Researcher: The target is the putative ribonucleotide transport ATP-binding protein mkl from Chlamydiia, possibly one domain of it: MKPMGMLFQGAALFDSMNVGENTAFYLRQHPESAYSEFEILERVAESLKMVGLEGTQKKMPSELSGGMRKRAALARLIVYRPQIILYDEPTTGLDPITSMQISELINQTKAELKATSIVVTHDIRSALEVGDRLAFHNDGKIAQIAPRNDFLKINDPLLNDFFNNAFIDKKIFYKPKQSGDS

The starting minibinder is: MLALEGNGEALQNADEDYLIAFHDRSKEDVKLAVEFLEEQAERVRESGESEAAYRLLMERANALKQWLEEN

The predicted pose of the binder on its target:
């Protein structure tokens, strides 16, 4: 099975462990790990650098902001170098600036690991920032699926309510440089 | 296998309307995500730790399964 990780909303770090110990935790729990202590510490350092927490190994979770805790939780998740990451409500409860920083981090992690990201969110700004293709889940069903720019063009009353409740001006998010800007 | 990291707020909102953002051409990876979610849901059910966690994991798995069936 491909290495996969899932990150729920909130930074559920182990309060009795520092950031480095938290980041290493699941790697150390794997009985078939062939990594030496040195290799584990190197992988921890790389993962923390990837999430913008280079050099924080000795900090305790109580010393971190909410955004830093989220970054540390992601570092713990990516220590395995997963090929598939599911983020469940990764920006809920965060202020707008921190939410966009987390969305940017998701994009950077996807690019660095060459991993597939699946993001479940009520935050349309984050979905538009991270997604190549969006799906609208409504009333227990997948109601709409489209590439990002086509999604902005959908004239569906239920989806429009979703945009309106988030105070989204679709013109601001439309990318005029052609769909598929890669 | 990676452990779940969750909180009560996410568990309370499992059935709400939401968006799913995907990397394009990830159909095989969505299949693997469904398997992972169902495996984690079974672990939670067997442990008896949280009915809400079980429901969240199965809800997400079922949404992704529906996506697969329609594509």
């Amino acid at each position: 099975m491909k290495p996969m990780g899932m990150l729920f909303q909130g930074a559920a770090l182990f309060d009795s462990m520092n950031v480095g110990e938290n980041t290493a935790f699941y790697l150390r729990q794997h009985p078939e790990s062939a990594y030496s202590e040195f290799e584990i510490l190197e992988r921890v350092a790389e993962s923390l650098k990837m999430v913008g927490l280079e050099g924080t190994q000795k900090k305790m979770p109580s010393e971190l902001s909410g955004g830093m805790r989220k970054r540390a939780a992601l570092a713990r998740l990516i220590v395995y170098r997963p090929q598939i990451i599911l983020y469940d409500e990764p920006t809920t409860g965060l202020d707008p600036i921190t939410s966009m920083q987390i969305s940017e981090l998701i994009n950077q992690t996807k690019a660095e690991l060459k991993a597939t990201s699946i993001v479940v969110t009520h935050d349309i700004r984050s979905a538009l920032e991270v997604g190549d293709r969006l799906a609208f889940h409504n009333d227990g069903k997948i109601a709409q699926i489209a590439p990002r720019n086509d999604f902005l063009k959908i004239n569906d009353p239920l989806l429009n309510d979703f945009f309106n409740n988030a105070f989204i001006d679709k013109k601001i998010f439309y990318k005029p440089k052609q769909s598929g800007d890669s | 296998m990676l452990a779940l990291e969750g909180n009560g707020e996410a568990l309370q909102n499992a059935d709400e309307d939401y968006l799913i953002a995907f990397h394009d051409r990830s159909k095989e990876d969505v299949k693997l995500a469904v398997e992972f979610l169902e495996e984690q849901a079974e672990r939670v059910r067997e442990s008896g730790e949280s009915e809400a966690a079980y429901r969240l994991l199965m809800e997400r798995a079922n949404a992704l399964k529906q996506w697969l069936e329609e594509n």

Where do they meet?

Modeller: All structures and outcomes here are computed, not measured. The binder's second strand pairs with target strands around V119 and A135, while its first strand and both helices cover a largely hydrophobic surface including target M4, M6 and F8.

Researcher: How do the binder mutations E16D, D24S and L37N fare?

Modeller: They rank far worse than the start. Loop residue E16 hydrogen-bonds to target H122, D24 grazes the target, and L37 in the first helix rests against target M6. Asparagine may suit that greasy spot poorly, but without a reliable pose, blame is uncertain.

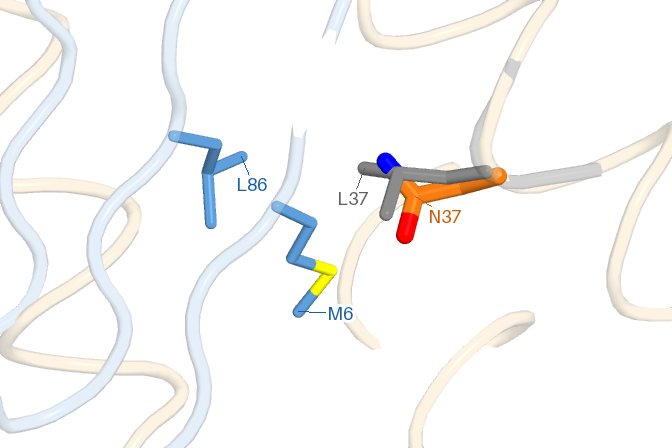
L37N overlaid on the earlier pose, with the old side chain gray, the new orange, and target M6 and L86 blue. Each close-up shows one of several predicted models, with close polar atoms joined by dashes; the discussion ignores those that don't recur across predictions.

Researcher: What about L4R, A10L and Y18H?

Modeller: The calculation disfavors them. Originally, first-strand L4 touches target M6 and F8, A10 skims target Q9, and second-strand Y18 lies against target V120 and H137. Burying arginine could be costly, though the new arrangement is unresolved.

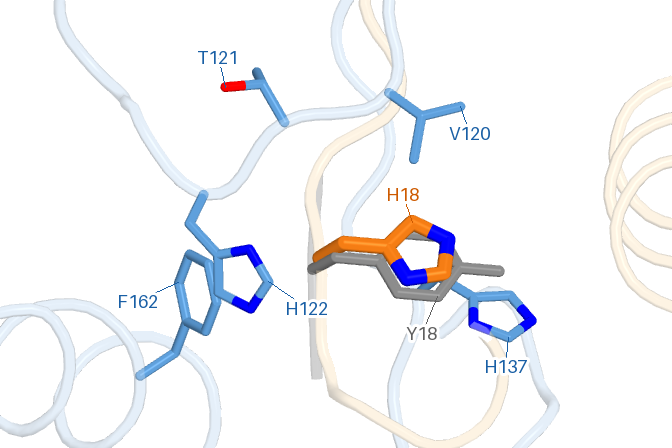
Y18H beside target V120, H122 and H137.

Researcher: And D17Y with D29E?

Modeller: That candidate comes out behind, with no dependable placement. Loop residue D17 hydrogen-bonds to target N138 and D139, and D29 in the first helix forms a salt bridge with target K2. Larger side chains might upset that polar geometry.

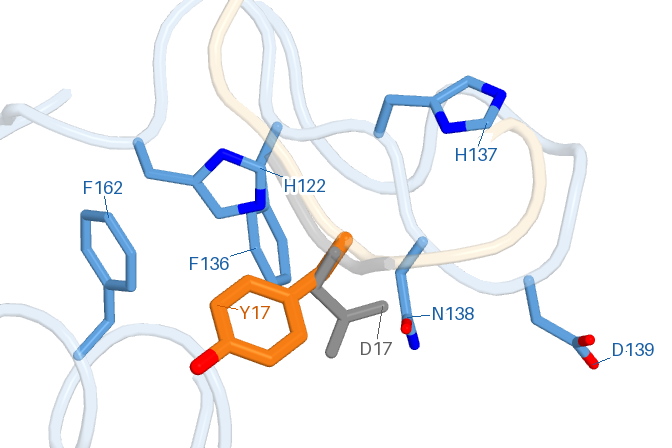
D17Y near target F136, N138 and D139.

Researcher: Y18S with A33V?

Modeller: It ranks worse. Serine removes the ring lying against target V120, while valine adds bulk where the first helix meets target M4. Either could hurt, but the pose is too uncertain to tell.

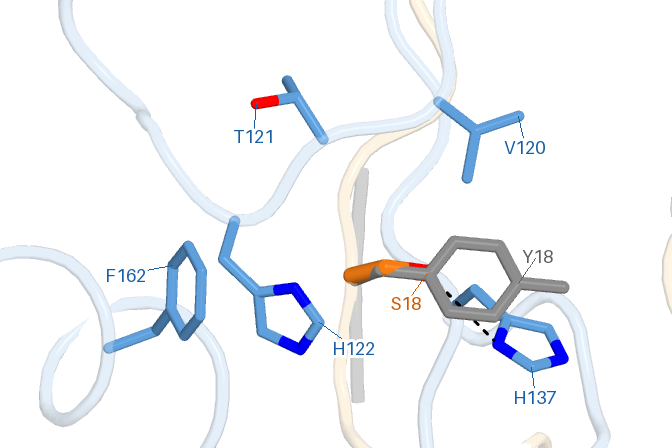
Y18S with target V120 and H137.

Researcher: How about G6A, Y18R and Q66M?

Modeller: They fall behind in the prediction. Loop residue G6 only brushes the target, whereas second-helix Q66 hydrogen-bonds to the backbone of target I142. Methionine cannot replace that bond, and arginine brings charge near target V120. The new contacts are unknown.

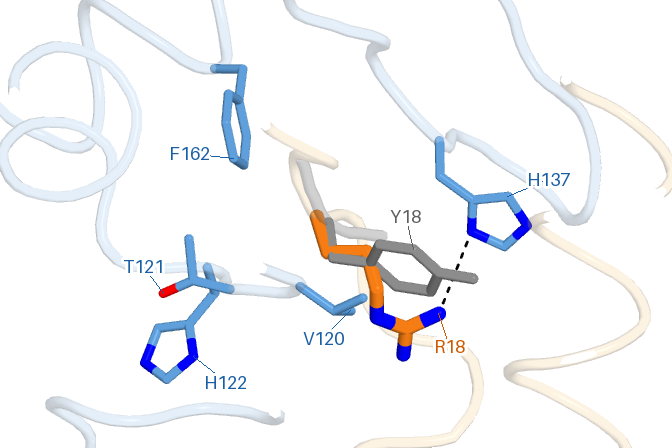
Y18R alongside target V120, H122 and H137.

Researcher: A3F, Y18N and E59S?

Modeller: This combination is disfavored and lacks a trustworthy pose. First-strand A3, scarcely touching the target, grows much larger, position 18 loses its ring, and serine may be too short for second-helix E59's hydrogen bond to target H137.

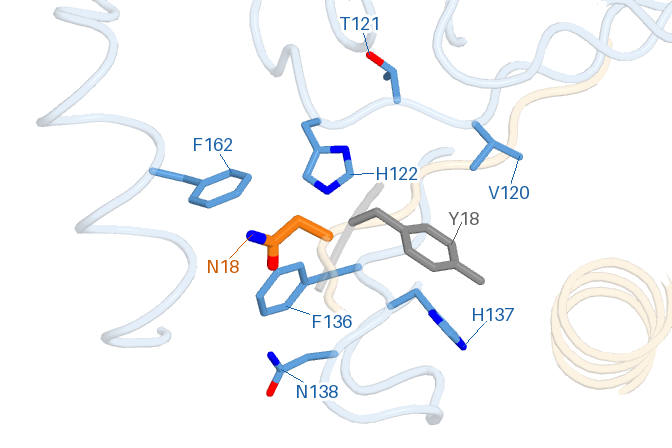
Y18N among target V120, H137 and N138.

Researcher: What happens with E5A, L32A and E59K?

Modeller: The candidate ranks far worse. It removes the acid paired with target R76, trims a helix leucine touching target I84, and reverses a charge beside target H137. With its placement unsettled, each is a plausible cause.

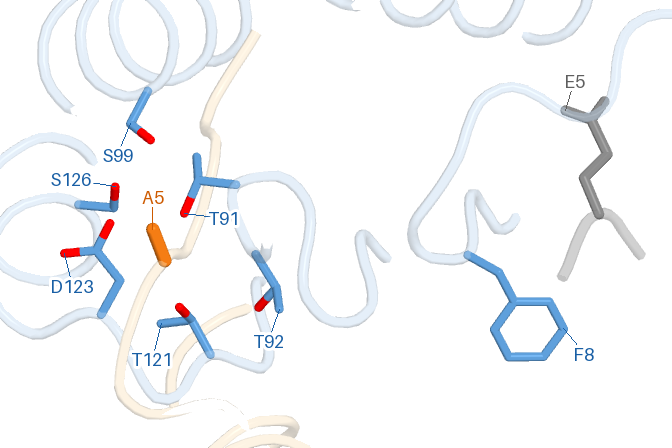
E5A overlaid on the earlier pose, with target F8, T91 and D123.

Researcher: And L2V with E5S, both in the first strand?

Modeller: They come out far behind, with no clear pose. Valine shortens the side chain touching target M4, and serine cannot form the salt bridge to target R76. That bridge may matter, although neither replacement of E5 comes alone.

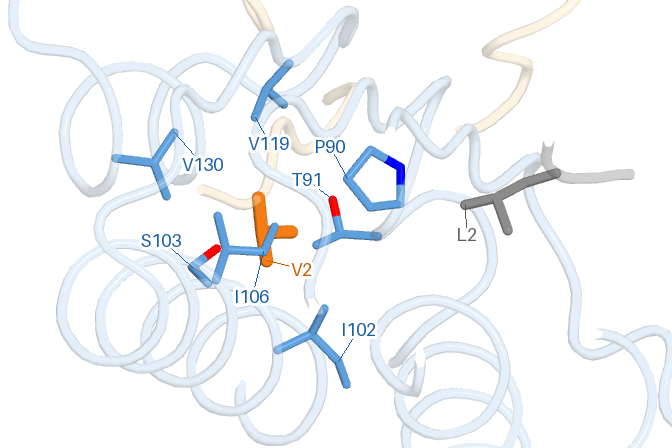
L2V overlaid on the earlier pose, with target P90, I102 and I106.

Researcher: E9K with Y18F?

Modeller: The calculation strongly disfavors the pair, so the start remains the incumbent. Loop residue E9 has no lasting target contact, and phenylalanine keeps the ring at 18. The old contacts don't explain this, and no new ones can be trusted.

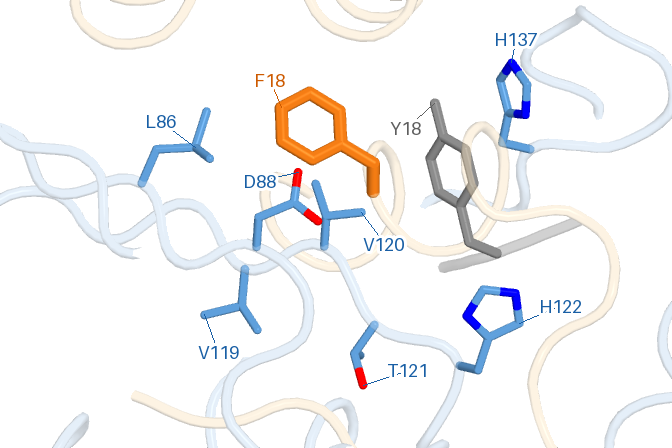
Y18F overlaid on the earlier pose, with target D88, V120 and H137.

Researcher: What about M1E and D17P?

Modeller: This candidate ranks better and becomes the incumbent. Position 1 loses a glancing contact with target Y80. Proline gives up aspartate's hydrogen bonds to target N138 and D139, keeps the backbone bond to target H122, and settles against target F136 and F162. Its nonpolar ring may suit those aromatics and stiffen the loop, though neither mutation is isolated.

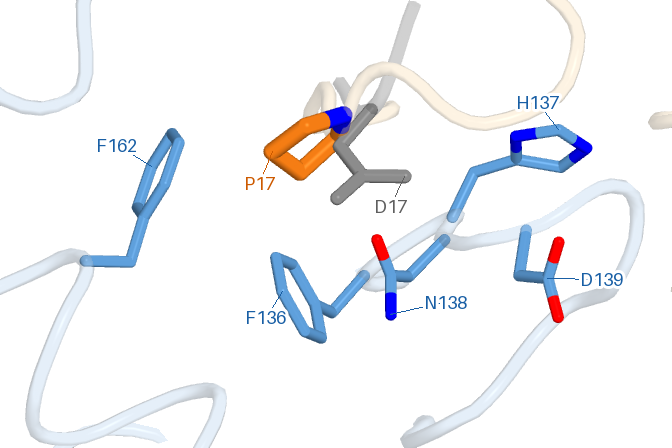
D17P beside target F136, N138 and F162.

Researcher: On that background, D24N and Q40L?

Modeller: They come out behind. Asparagine relieves a like-charge approach to target D132 and touches target T116. Leucine reaches target F8 from the first helix, while binder L56 loses its contact there, so one leucine may merely displace another.

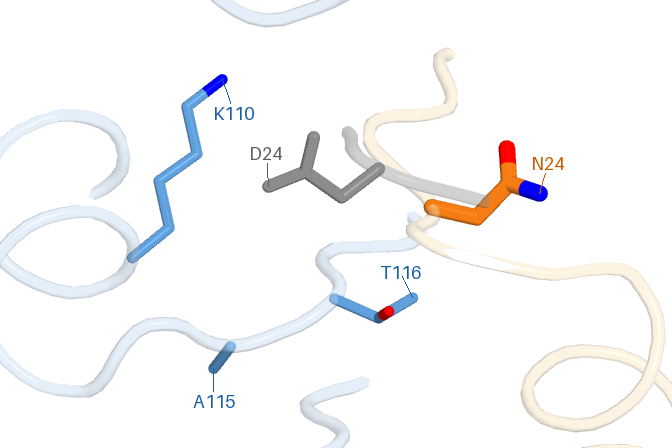
D24N near target K110, A115 and T116.

Researcher: Y18F, E49G and L56Y?

Modeller: Together they rank far worse. Position 18 loses contact with target H122, and loop position 49 stays off the interface. In the second helix, tyrosine trades leucine's contact with target F8 for hydrogen bonds to target Q9 and D88. Those may not repay the lost hydrophobic packing, and glycine could loosen the binder.

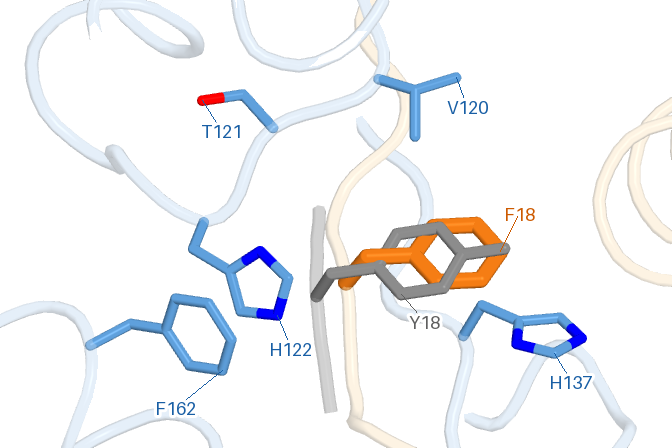
Y18F with target V120, H122 and H137.

Researcher: N13Y, Y18F and R25I?

Modeller: The calculation favors this candidate, and all three mutations carry forward. Loop residue Y13 makes no steady contact, and F18 still lies against target V120 and H137. Isoleucine removes a positive loop charge near target R133 and nestles against target T116 and I118, a plausible gain. Since Y18F also appears in losing candidates, its own effect is unclear.

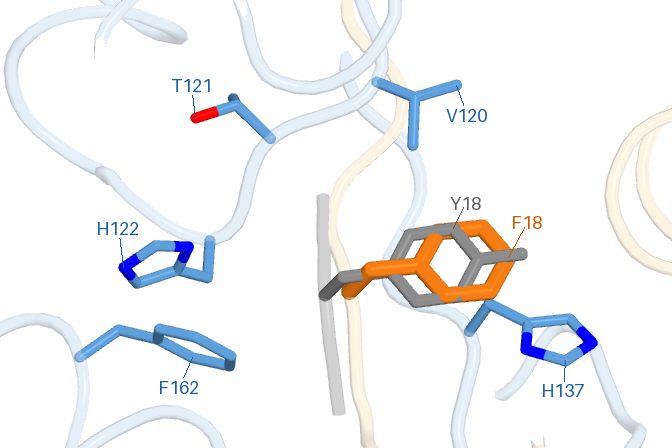
Y18F among target V120, H137 and F162.

Researcher: How do E1D and F36I do?

Modeller: They land far behind the new incumbent. Binder D1 gains a salt bridge to target K2 as binder D29 loses its own. In the first helix, isoleucine keeps target M4 and adds P3, but abandons G5, M6 and L86. Phenylalanine's broad ring probably covers this patch better.

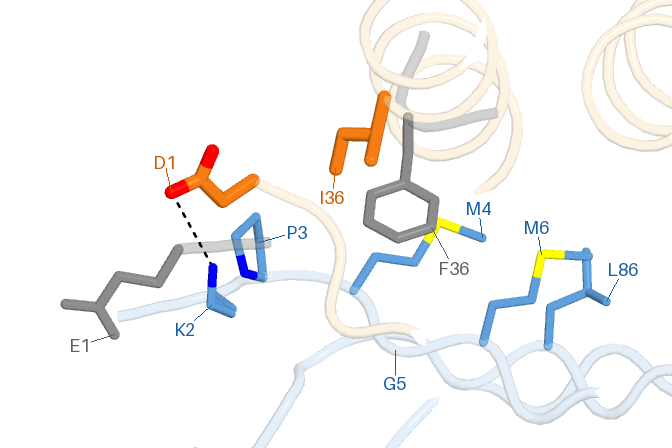
F36I and E1D with target K2, M4, M6 and L86.

Researcher: L19N with I25L?

Modeller: That pair ranks worse. Asparagine preserves the second strand's backbone bond to target T121 but loses leucine's packing with target I124, A127, F136 and F151, a pocket likely to prefer hydrocarbon to an amide. Meanwhile, L25 retains target I118 but loses T116.

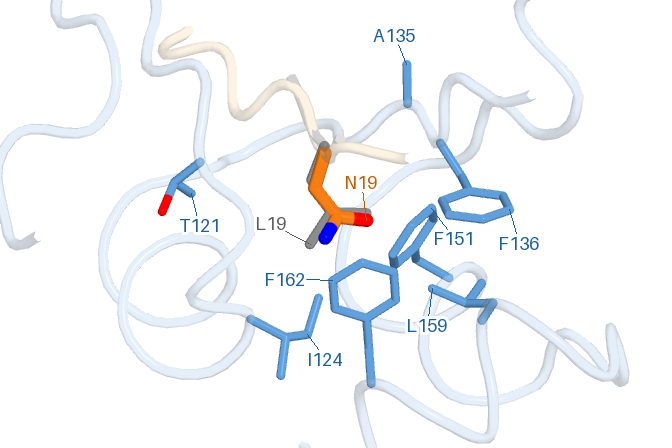
L19N beside target I124, F136 and F151.

Researcher: And L2I, F18H and A63N?

Modeller: They are heavily disfavored by the calculation. Isoleucine adds contacts with target G5 and L77, histidine adds target H122, and asparagine in the second helix hydrogen-bonds to target H137. These gains don't explain the result, though partly burying polar groups might carry a cost.

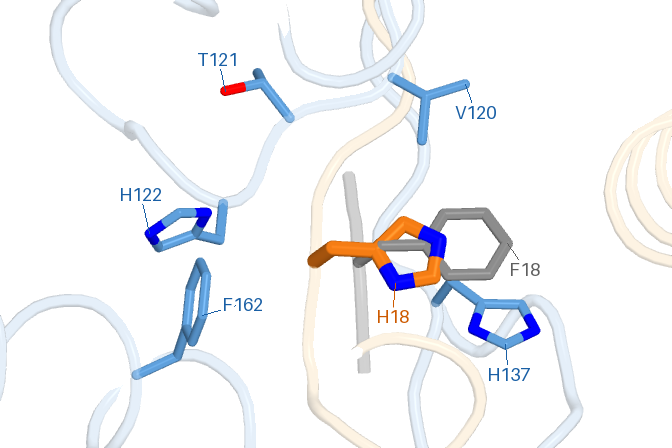
F18H near target V120, H122 and H137.

Researcher: Which design is best overall?

Modeller: The one carrying M1E, N13Y, D17P, Y18F and R25I, far ahead of the start in the prediction: ELALEGNGEALQYADEPFLIAFHDISKEDVKLAVEFLEEQAERVRESGESEAAYRLLMERANALKQWLEEN

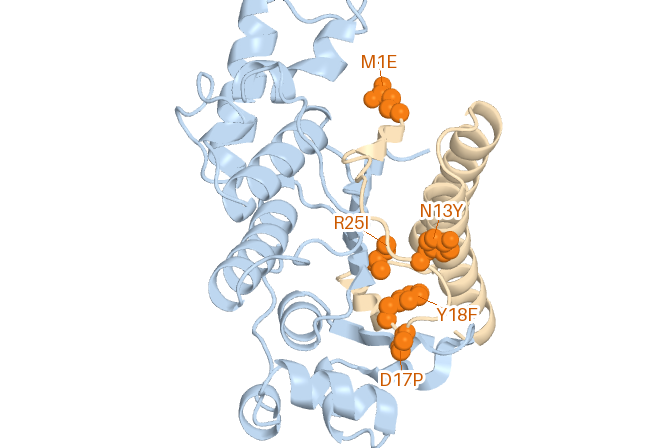
The final complex, with the target pale blue, the binder pale orange, and side chains differing from the start as orange spheres.

Researcher: What does this target want from a binder?

Modeller: The predictions favor backbone pairing along binder positions 18 to 23, surrounded by hydrophobic side chains. That means proline at 17 beside target F136 and F162, phenylalanine or tyrosine at 18, leucine at 19 in the nonpolar pocket, and isoleucine at 25 against target I118. They also favor keeping binder F36, L37 and L56 over the target's M6, F8 and L86 patch, with glutamate at 5 facing target R76.

Because the mutations come in groups, these preferences are inferences. The apparent things to avoid are polar replacements at hydrophobic contacts, positive charge beside target R133, and sacrificing packing for extra hydrogen bonds.